# Mutations in a minibinder against a DinB-like domain-containing protein

The target was a DinB-like domain-containing protein, possibly represented here by a single domain. Its binding site was mostly helical, with histidines, charged residues and nonpolar patches bordered by loops and strands.

Target sequence: MVMYAQESDAALLDSAELSERLATVLREWMPWLVTLSEAEASVPERPGKWSAKQVIGHLIDSAVNNLGRVVRLQIEPGQSESGYEQVEWVNLQHYAEREWAQVLALWFALNEHMTWTVRHIEKSRLTSVGLIEGESLTLGFLIEDYVAHMQHHLRLMKVWLGTGGEKVRQSSGMDGAGV

Starting 69-residue binder: MTEEERRRRRRISRRNRRRRRIYRLEAELDEEGFSDEEIREETLAALAQEDDDFDDDDDEDFDDLFYAF

Computed backbone of the complex, before any changes:
Amino acid sequence: MVMYAQESDAALLDSAELSERLATVLREWMPWLVTLSEAEASVPERPGKWSAKQVIGHLIDSAVNNLGRVVRLQIEPGQSESGYEQVEWVNLQHYAEREWAQVLALWFALNEHMTWTVRHIEKSRLTSVGLIEGESLTLGFLIEDYVAHMQHHLRLMKVWLGTGGEKVRQSSGMDGAGV
Amino acid sequence: MTEEERRRRRRISRRNRRRRRIYRLEAELDEEGFSDEEIREETLAALAQEDDDFDDDDDEDFDDLFYAF
């Protein structure tokens, strides 16, 4: 079954399943992420692109903004939620100059909390509708899209860092040993 | 709703449709056992084949498409 079902299937989503989907992404990717050196995490793919520190920083910002959306949509369905200046957010928080281990620890801690928050959402609230940048989506789909966005960025980062991704999936033997 | 606001809403809608199509493709290929490199190749190919839109919103490169969330 494809794990990204789109908004038409939101009534079939389940809080425990969505929570486990996020927890699985964390569990599978963390072993590889911790193997990256400061040097590897600090070098962008090419000029004008983000380093791994900045990509994870962007995922921190996504966690901060989407935790707020998840909570607010449960309190008052139908609220309008803005976007945010994602590139400026990464730059003004200076993720590029922060220690890799600290950036990674924050990303993990925020997403462990997101996993906890999602697990406790009343199932009936997953069909509640909000407006994100003027587009209507359910709370359940917002969470599904949040996880897919995270997995997308992690996959892209693994590909451009080269054999590091293959090494993680094969070298350590922990839960991140996939592929 | 102004015409300018309607154009902005169309641009956001197109960006989100493209993003979601890519996420769906990634999930399907991952389940089928494709490598991460193969998944990136397929998603780049899918983006290159998108239909043109006469509005001014189609200059985004692949990476810019996914910063929005």

The binder met the target through two helices and a C-terminal loop. All structures and effects were computational predictions, and none was confirmed by experiment. Each mutant was made from, and compared with, the best design so far, called the template.

## R9Y/R20M/R21Q/I39F

R9Y/R20M/R21Q/I39F was predicted to destabilize the complex severely. In the template, binder R20 lay against target Y4 and F141 and formed a salt bridge with E135, while binder I39 rested on target R155. Binder R9 and R21 had no steady partners. Methionine cannot form that salt bridge, a plausible cost, but the mutant could not be placed reliably enough to examine its contacts.

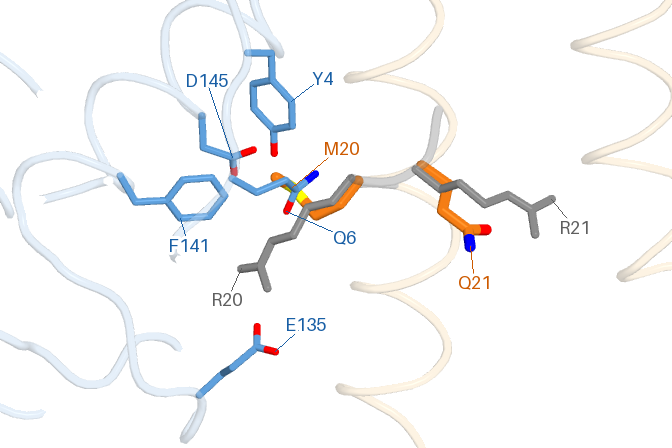
R20M/R21Q overlaid on the template pose near target Y4, E135 and F141, with old side chains gray, new ones orange and target residues blue. The close-ups each come from a single predicted structure, whose polar contacts are dashed; the description keeps to bonds found in a majority of the models.

## E26I/A68H

The E26I/A68H pair was predicted to be highly damaging. Binder E26 had hydrogen-bonded to target H152 and paired with R155, whereas binder A68 only grazed target Q86 and E133. Isoleucine offers none of glutamate's polar interactions, although the mutant's uncertain placement left the cause unresolved.

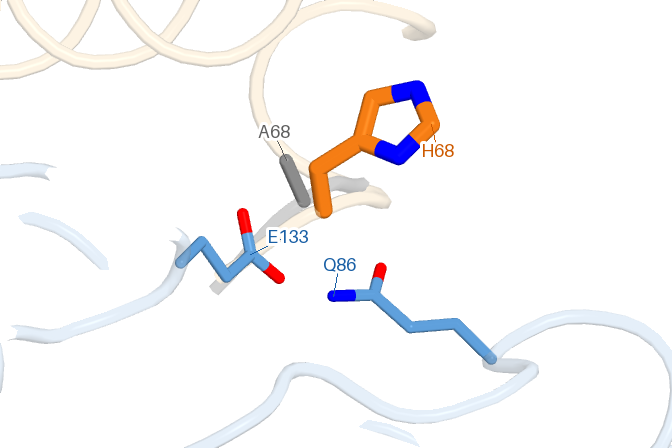
A68H beside target Q86 and E133.

## A27S/R40V/D64L/F69I

A27S/R40V/D64L/F69I was predicted to stabilize the complex and became the template. Binder V40 kept the packing on target L156 and V159 and added R155, perhaps suiting this patch because it is nonpolar and brings no second positive charge. Binder S27 remained peripheral, L64 had no steady partner, and I69 made only light contacts in place of F69's packing and backbone hydrogen bonds. Binder S13 gained a hydrogen bond to target E135, while binder E26 lost its salt bridge. No single mutation could be credited.

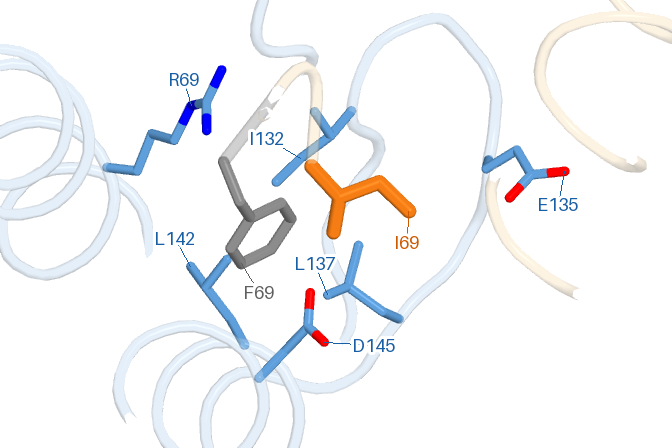
F69I near target R69, L142 and D145, with the old binder overlaid on the new pose.

## E26Y/L65Q

Combining E26Y with L65Q was predicted to be damaging. Binder Y26 still hydrogen-bonded to target H152 and also packed against R155, and binder Q65 reached target W50, where leucine had made no steady contact. However, the binder shifted and lost hydrogen bonds to target E135 and M1, which may have outweighed the added packing.

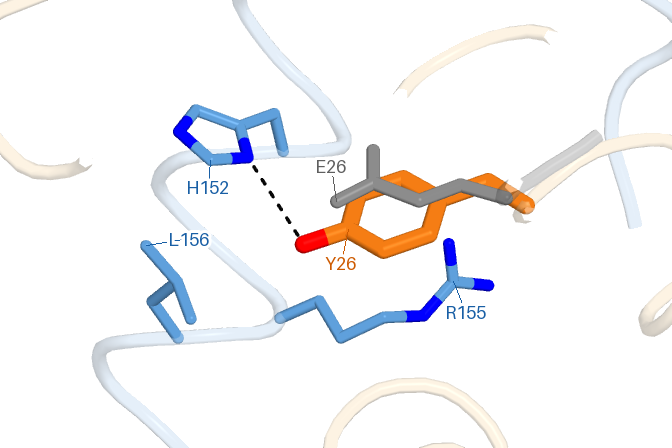
E26Y beside target H152, R155 and L156.

## L65Q/Y67F

The L65Q/Y67F mutant was predicted to be advantageous and was carried forward as the template. In a shifted pose, binder Q65 lay against target K49 and W50 and hydrogen-bonded to the W50 backbone, which a leucine side chain cannot do. Binder Y67 had only brushed the site, but F67 packed against target H152 and bonded through its backbone to H58, H149 and H153. Binder L64 now engaged target H152 and L156, and binder R20 paired with target D145. The loop appeared better seated, although the share owed to each mutation was unknown.

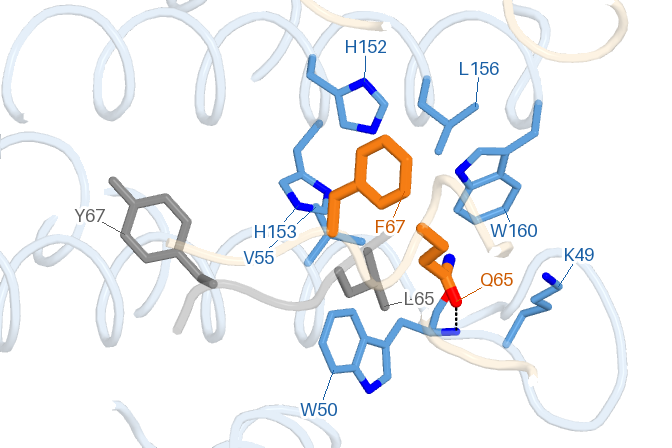
L65Q/Y67F near target K49, W50, H152 and H153, with the old binder overlaid on the new pose.

## S35T/A68R

A less stable complex was predicted for S35T/A68R. Binder position 35 had no steady contact before or after. Binder R68 packed against target H58 and Q86, which alanine had only skimmed, but the salt bridge between binder R15 and target E133 disappeared. These mixed changes did not clearly explain the result.

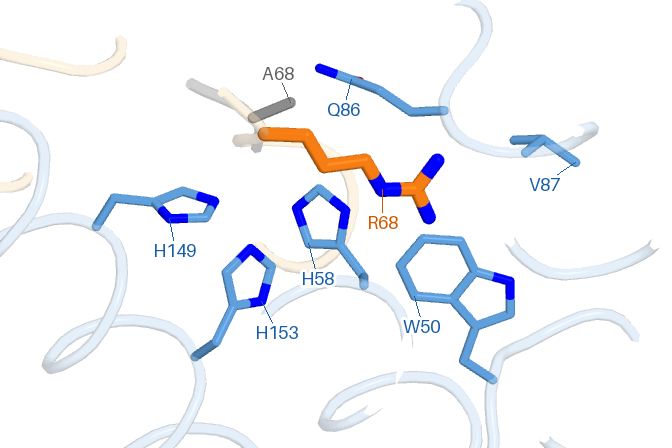
A68R among target H58, Q86, H149 and H153.

## D30E/A68R

D30E/A68R was also predicted to destabilize the complex. Binder E30 preserved the salt bridge to target R155, and binder R68 again met target H58 and Q86. Nearby, binder F66 lost its hold on target Q86 and V87, and binder I69 lost its backbone bond to target N66. The long arginine may have displaced its loop neighbours.

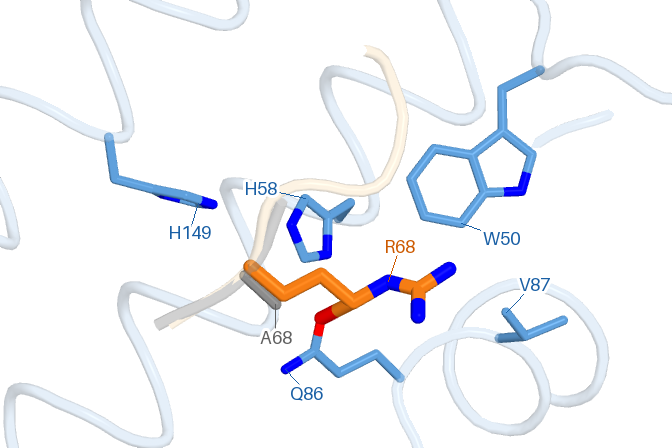
A68R near target H58, Q86 and V87.

## D30E/E32A

D30E/E32A was predicted to be tolerated, with essentially no change, so the template was retained. Binder E30 kept the pairing with target R155 and added packing on M1, while binder position 32 remained without a partner. This tolerance suggested that A68R had been the liability in D30E/A68R.

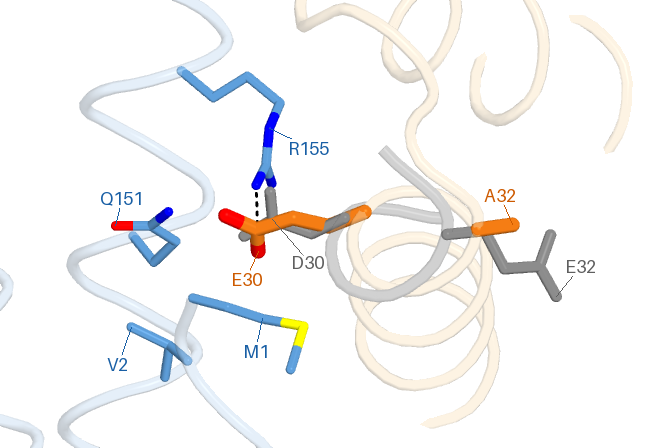
D30E/E32A with target M1, V2, Q151 and R155.

## R8F/S27E/D36N/A68S

Severe destabilization was predicted for R8F/S27E/D36N/A68S. The mutations removed the charges that had linked binder R8 to target E133 and binder D36 to target R155 and K158. The binder adopted a different pose, with its F8 on target D9 and L12 and its N36 beside target G48, K49 and W50. The lost salt bridges may have helped to orient the helices.

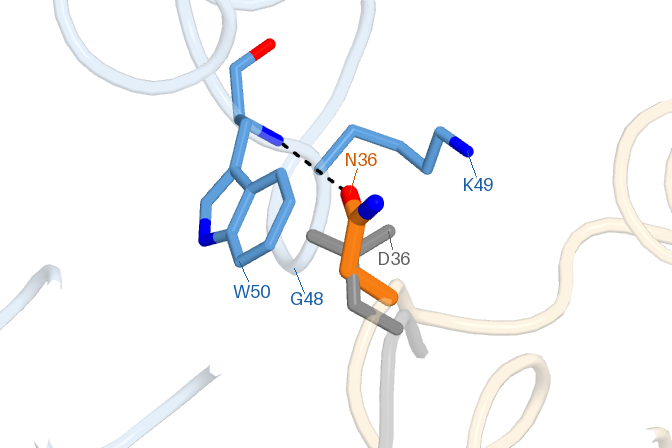
D36N near target G48, K49 and W50, with the old binder overlaid on the new pose.

## I22F/I69Y

The I22F/I69Y mutations were predicted to be damaging. Binder position 22 lost only a marginal contact. Binder I69 had packed against target L142 and H149, with backbone bonds to S62, N66 and Y84; tyrosine instead lay on target I132, L137 and L142 without those bonds. Binder F66 and F67 also lost backbone bonds, suggesting that the loop had been drawn out of position.

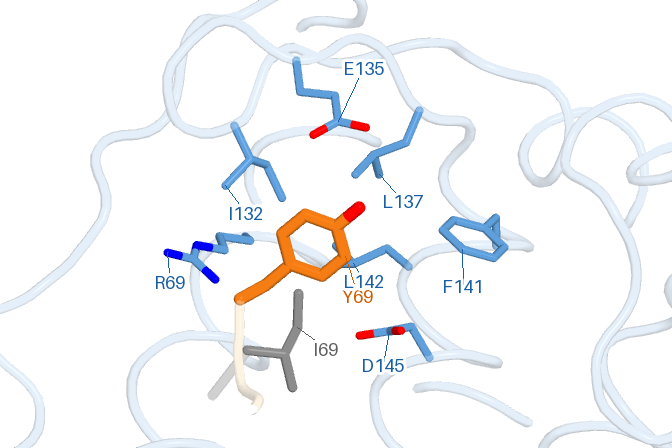
I69Y beside target I132, L137 and L142.

## R24L/F67L

R24L/F67L was predicted to destabilize the complex. Binder L67 reproduced the backbone bonds and packing of F67. In contrast, binder L24 lost arginine's hydrogen bond to target Q6 and scarcely reached Y4, from which binder R20 also withdrew. The contacts pointed to R24L, although neither mutation was tested alone.

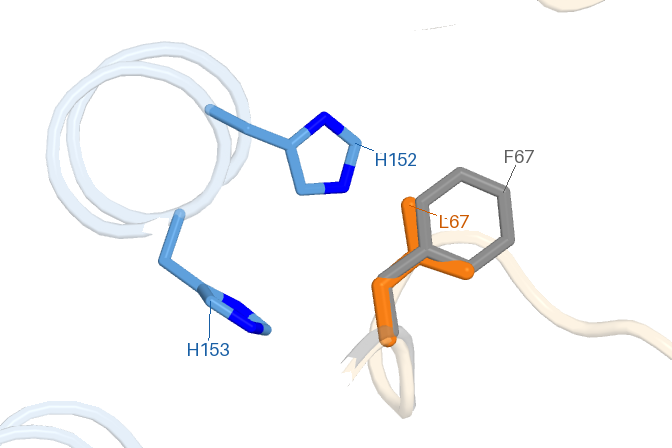
F67L beside target H152 and H153.

## D53E/F54D/Q65D/I69F

Together, D53E/F54D/Q65D/I69F were predicted to be damaging. Binder positions 53 and 54 stayed off the interface. Binder D65 gave up glutamine's contacts with target K49 and W50 and sat near target E45, where like charges would be expected to repel. Binder F69 packed against target I132, L137 and D145, keeping the backbone bond to Y84 but not those to S62 and N66.

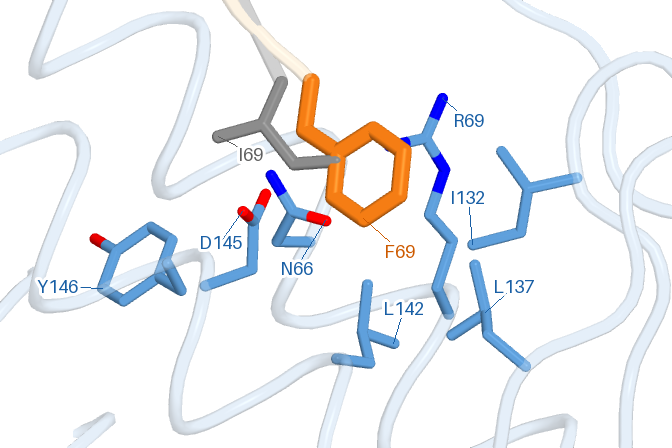
I69F among target N66, I132, L137 and D145.

## L64F/F66W

The larger side chains of L64F/F66W were predicted to destabilize the complex. Binder F64 retained target L156 but lost H152. Binder F66 had rested on target W50 and V87, whereas tryptophan found no steady partner. The pose shifted and binder Q65 and F67 also lost contacts, consistent with too much bulk in the loop.

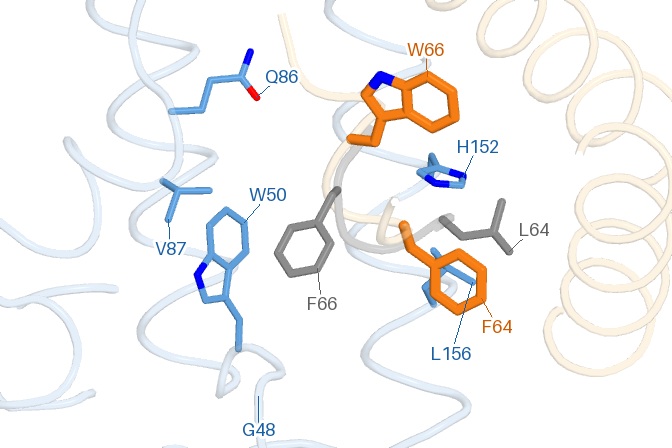
L64F/F66W near target W50, V87, H152 and L156.

## I39V/V40S

I39V/V40S was predicted to be damaging. Binder V39 still packed against target R155. Binder S40 hydrogen-bonded to the backbone of target R155 and touched V159, but no longer covered L156. Despite new packing elsewhere, salt bridges to target D145 and K158 were lost. A hydroxyl may have been a poor substitute for valine's nonpolar surface.

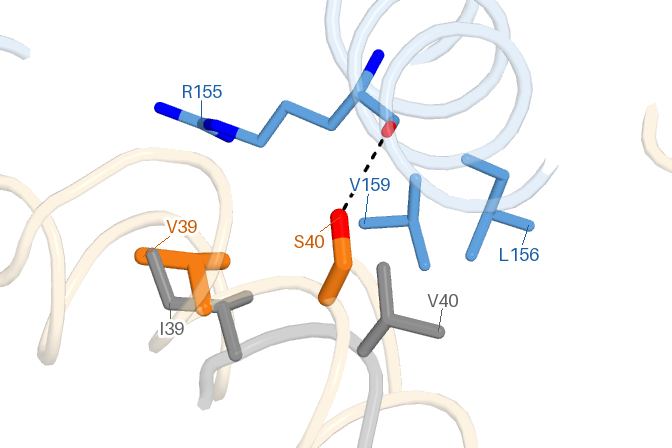
I39V/V40S beside target R155, L156 and V159.

## E37A/E60D/L64D/Q65F

Destabilization was predicted for E37A/E60D/L64D/Q65F. E37A removed a salt bridge to target K167, while binder position 60 remained peripheral. In a shifted pose, binder D64 and F65 merely brushed target Q86, abandoning K49, W50, H152 and L156. Aspartate probably suited the leucine's packing site poorly, and phenylalanine lacked glutamine's hydrogen-bonding amide.

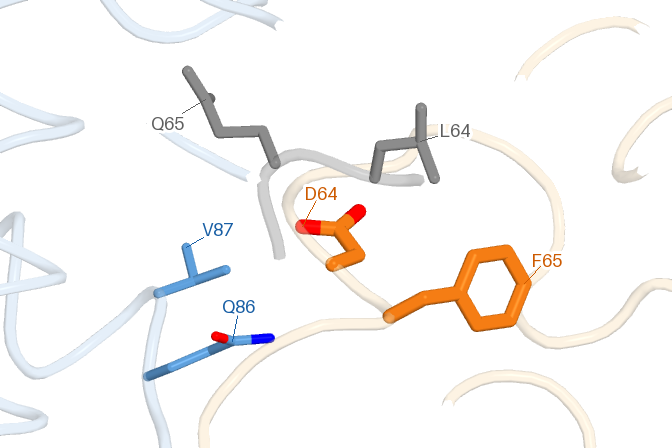
L64D/Q65F near target Q86 and V87, with the old binder overlaid on the new pose.

## E31V/I69L

The E31V/I69L mutant was predicted to destabilize the complex. Binder position 31 grazed target M3 in both designs. Binder L69 exchanged isoleucine's contacts for packing on target I132 and a backbone bond to target R69. Because leucine and isoleucine are isomers, branching may have mattered to the placement of the terminus.

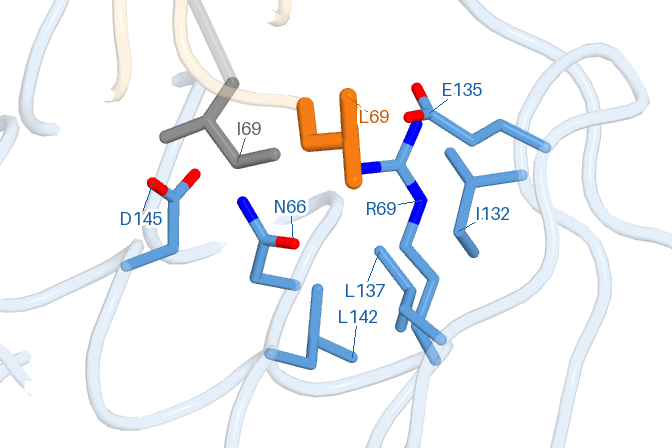
I69L near target N66, R69, I132 and L142.

## I39E/A68Q

I39E/A68Q was predicted to be severely damaging. Although opposite in charge to target R155, binder E39 formed no salt bridge with it and lost isoleucine's packing. The pose shifted, and binder D36 also separated from that arginine, suggesting that nonpolar packing had supported their pairing. Binder Q68 gained a backbone bond to target R69, but being larger than alanine, it too may have contributed to the shift.

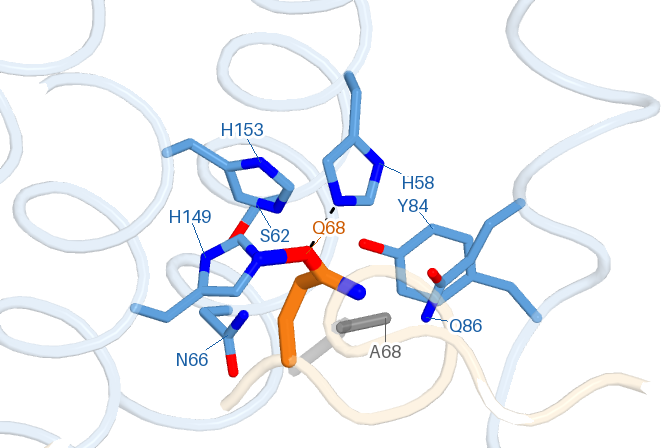
A68Q among target H58, Q86 and H149.

## F66Y/F67S

A destabilized complex was predicted for F66Y/F67S. Binder Y66 moved from target W50 and V87 to Y84 and E85, and binder S67 left the target histidines for Y84 and Q86. Leucine had preserved the local contacts at binder position 67, so serine may have been too small or polar, though F66Y could also have driven the movement.

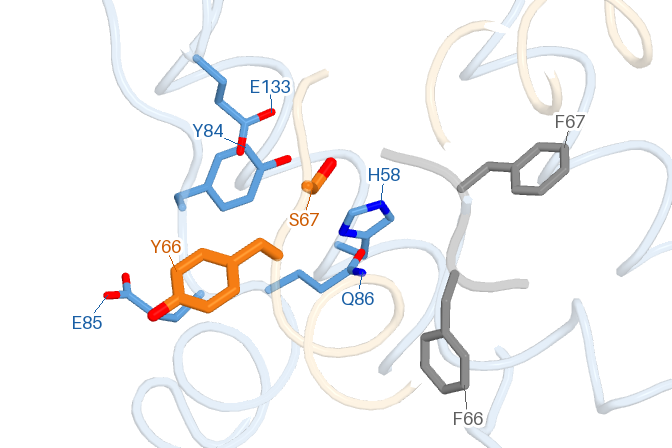
F66Y/F67S near target H58, Y84, E85 and Q86, with the old binder overlaid on the new pose.

## Final design: A27S/R40V/D64L/L65Q/Y67F/F69I

The best design combined A27S/R40V/D64L/F69I with L65Q/Y67F and was predicted to form a far more stable complex than the starting binder, with a confidently modelled interface.

Final sequence: MTEEERRRRRRISRRNRRRRRIYRLESELDEEGFSDEEIVEETLAALAQEDDDFDDDDDEDFDLQFFAI

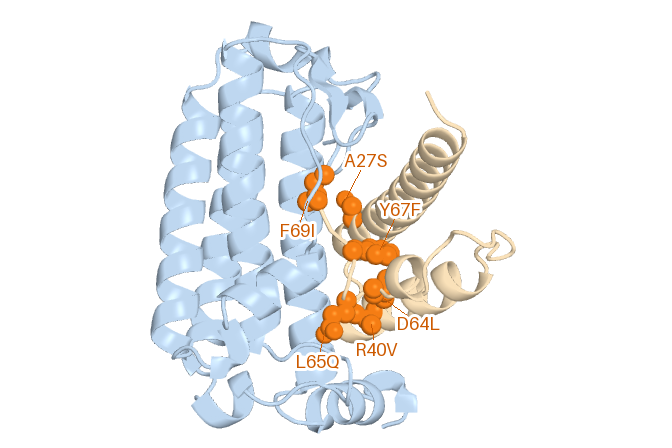
The final complex, with the target pale blue, the binder pale orange and side chains that differ from the start shown as orange spheres.

## What the predictions favored

Because mutations came in groups, preferences at single positions remained inferences. On the first helix, the predictions favored arginines facing the acidic target residues E133, E135 and D145, notably binder R8 and R20. Binder Y23 and R24 packed against target Y4, binder E26 hydrogen-bonded to target H152, and either aspartate or glutamate at binder position 30 paired with target R155.

On the second helix, they favored acidic D36 and E37 opposite target R155, K158 and K167, together with branched nonpolar side chains at binder positions 39 and 40 against the patch formed by target R155, L156 and V159.

In the loop, they favored side chains that packed while letting the backbone hydrogen-bond to the site: binder L64 on target H152 and L156, binder Q65 and F66 around target W50, binder F67 at the target histidines, and a small A68 followed by a β-branched I69 at the binder's end.

The predictions disfavored mutants that removed the helices' salt bridges, made binder positions 39 or 40 polar, placed acids at 64 or 65, enlarged 64, 66 or 68, or replaced I69 once the loop was seated. Added local contacts generally did not compensate when existing hydrogen bonds and charge pairs were lost.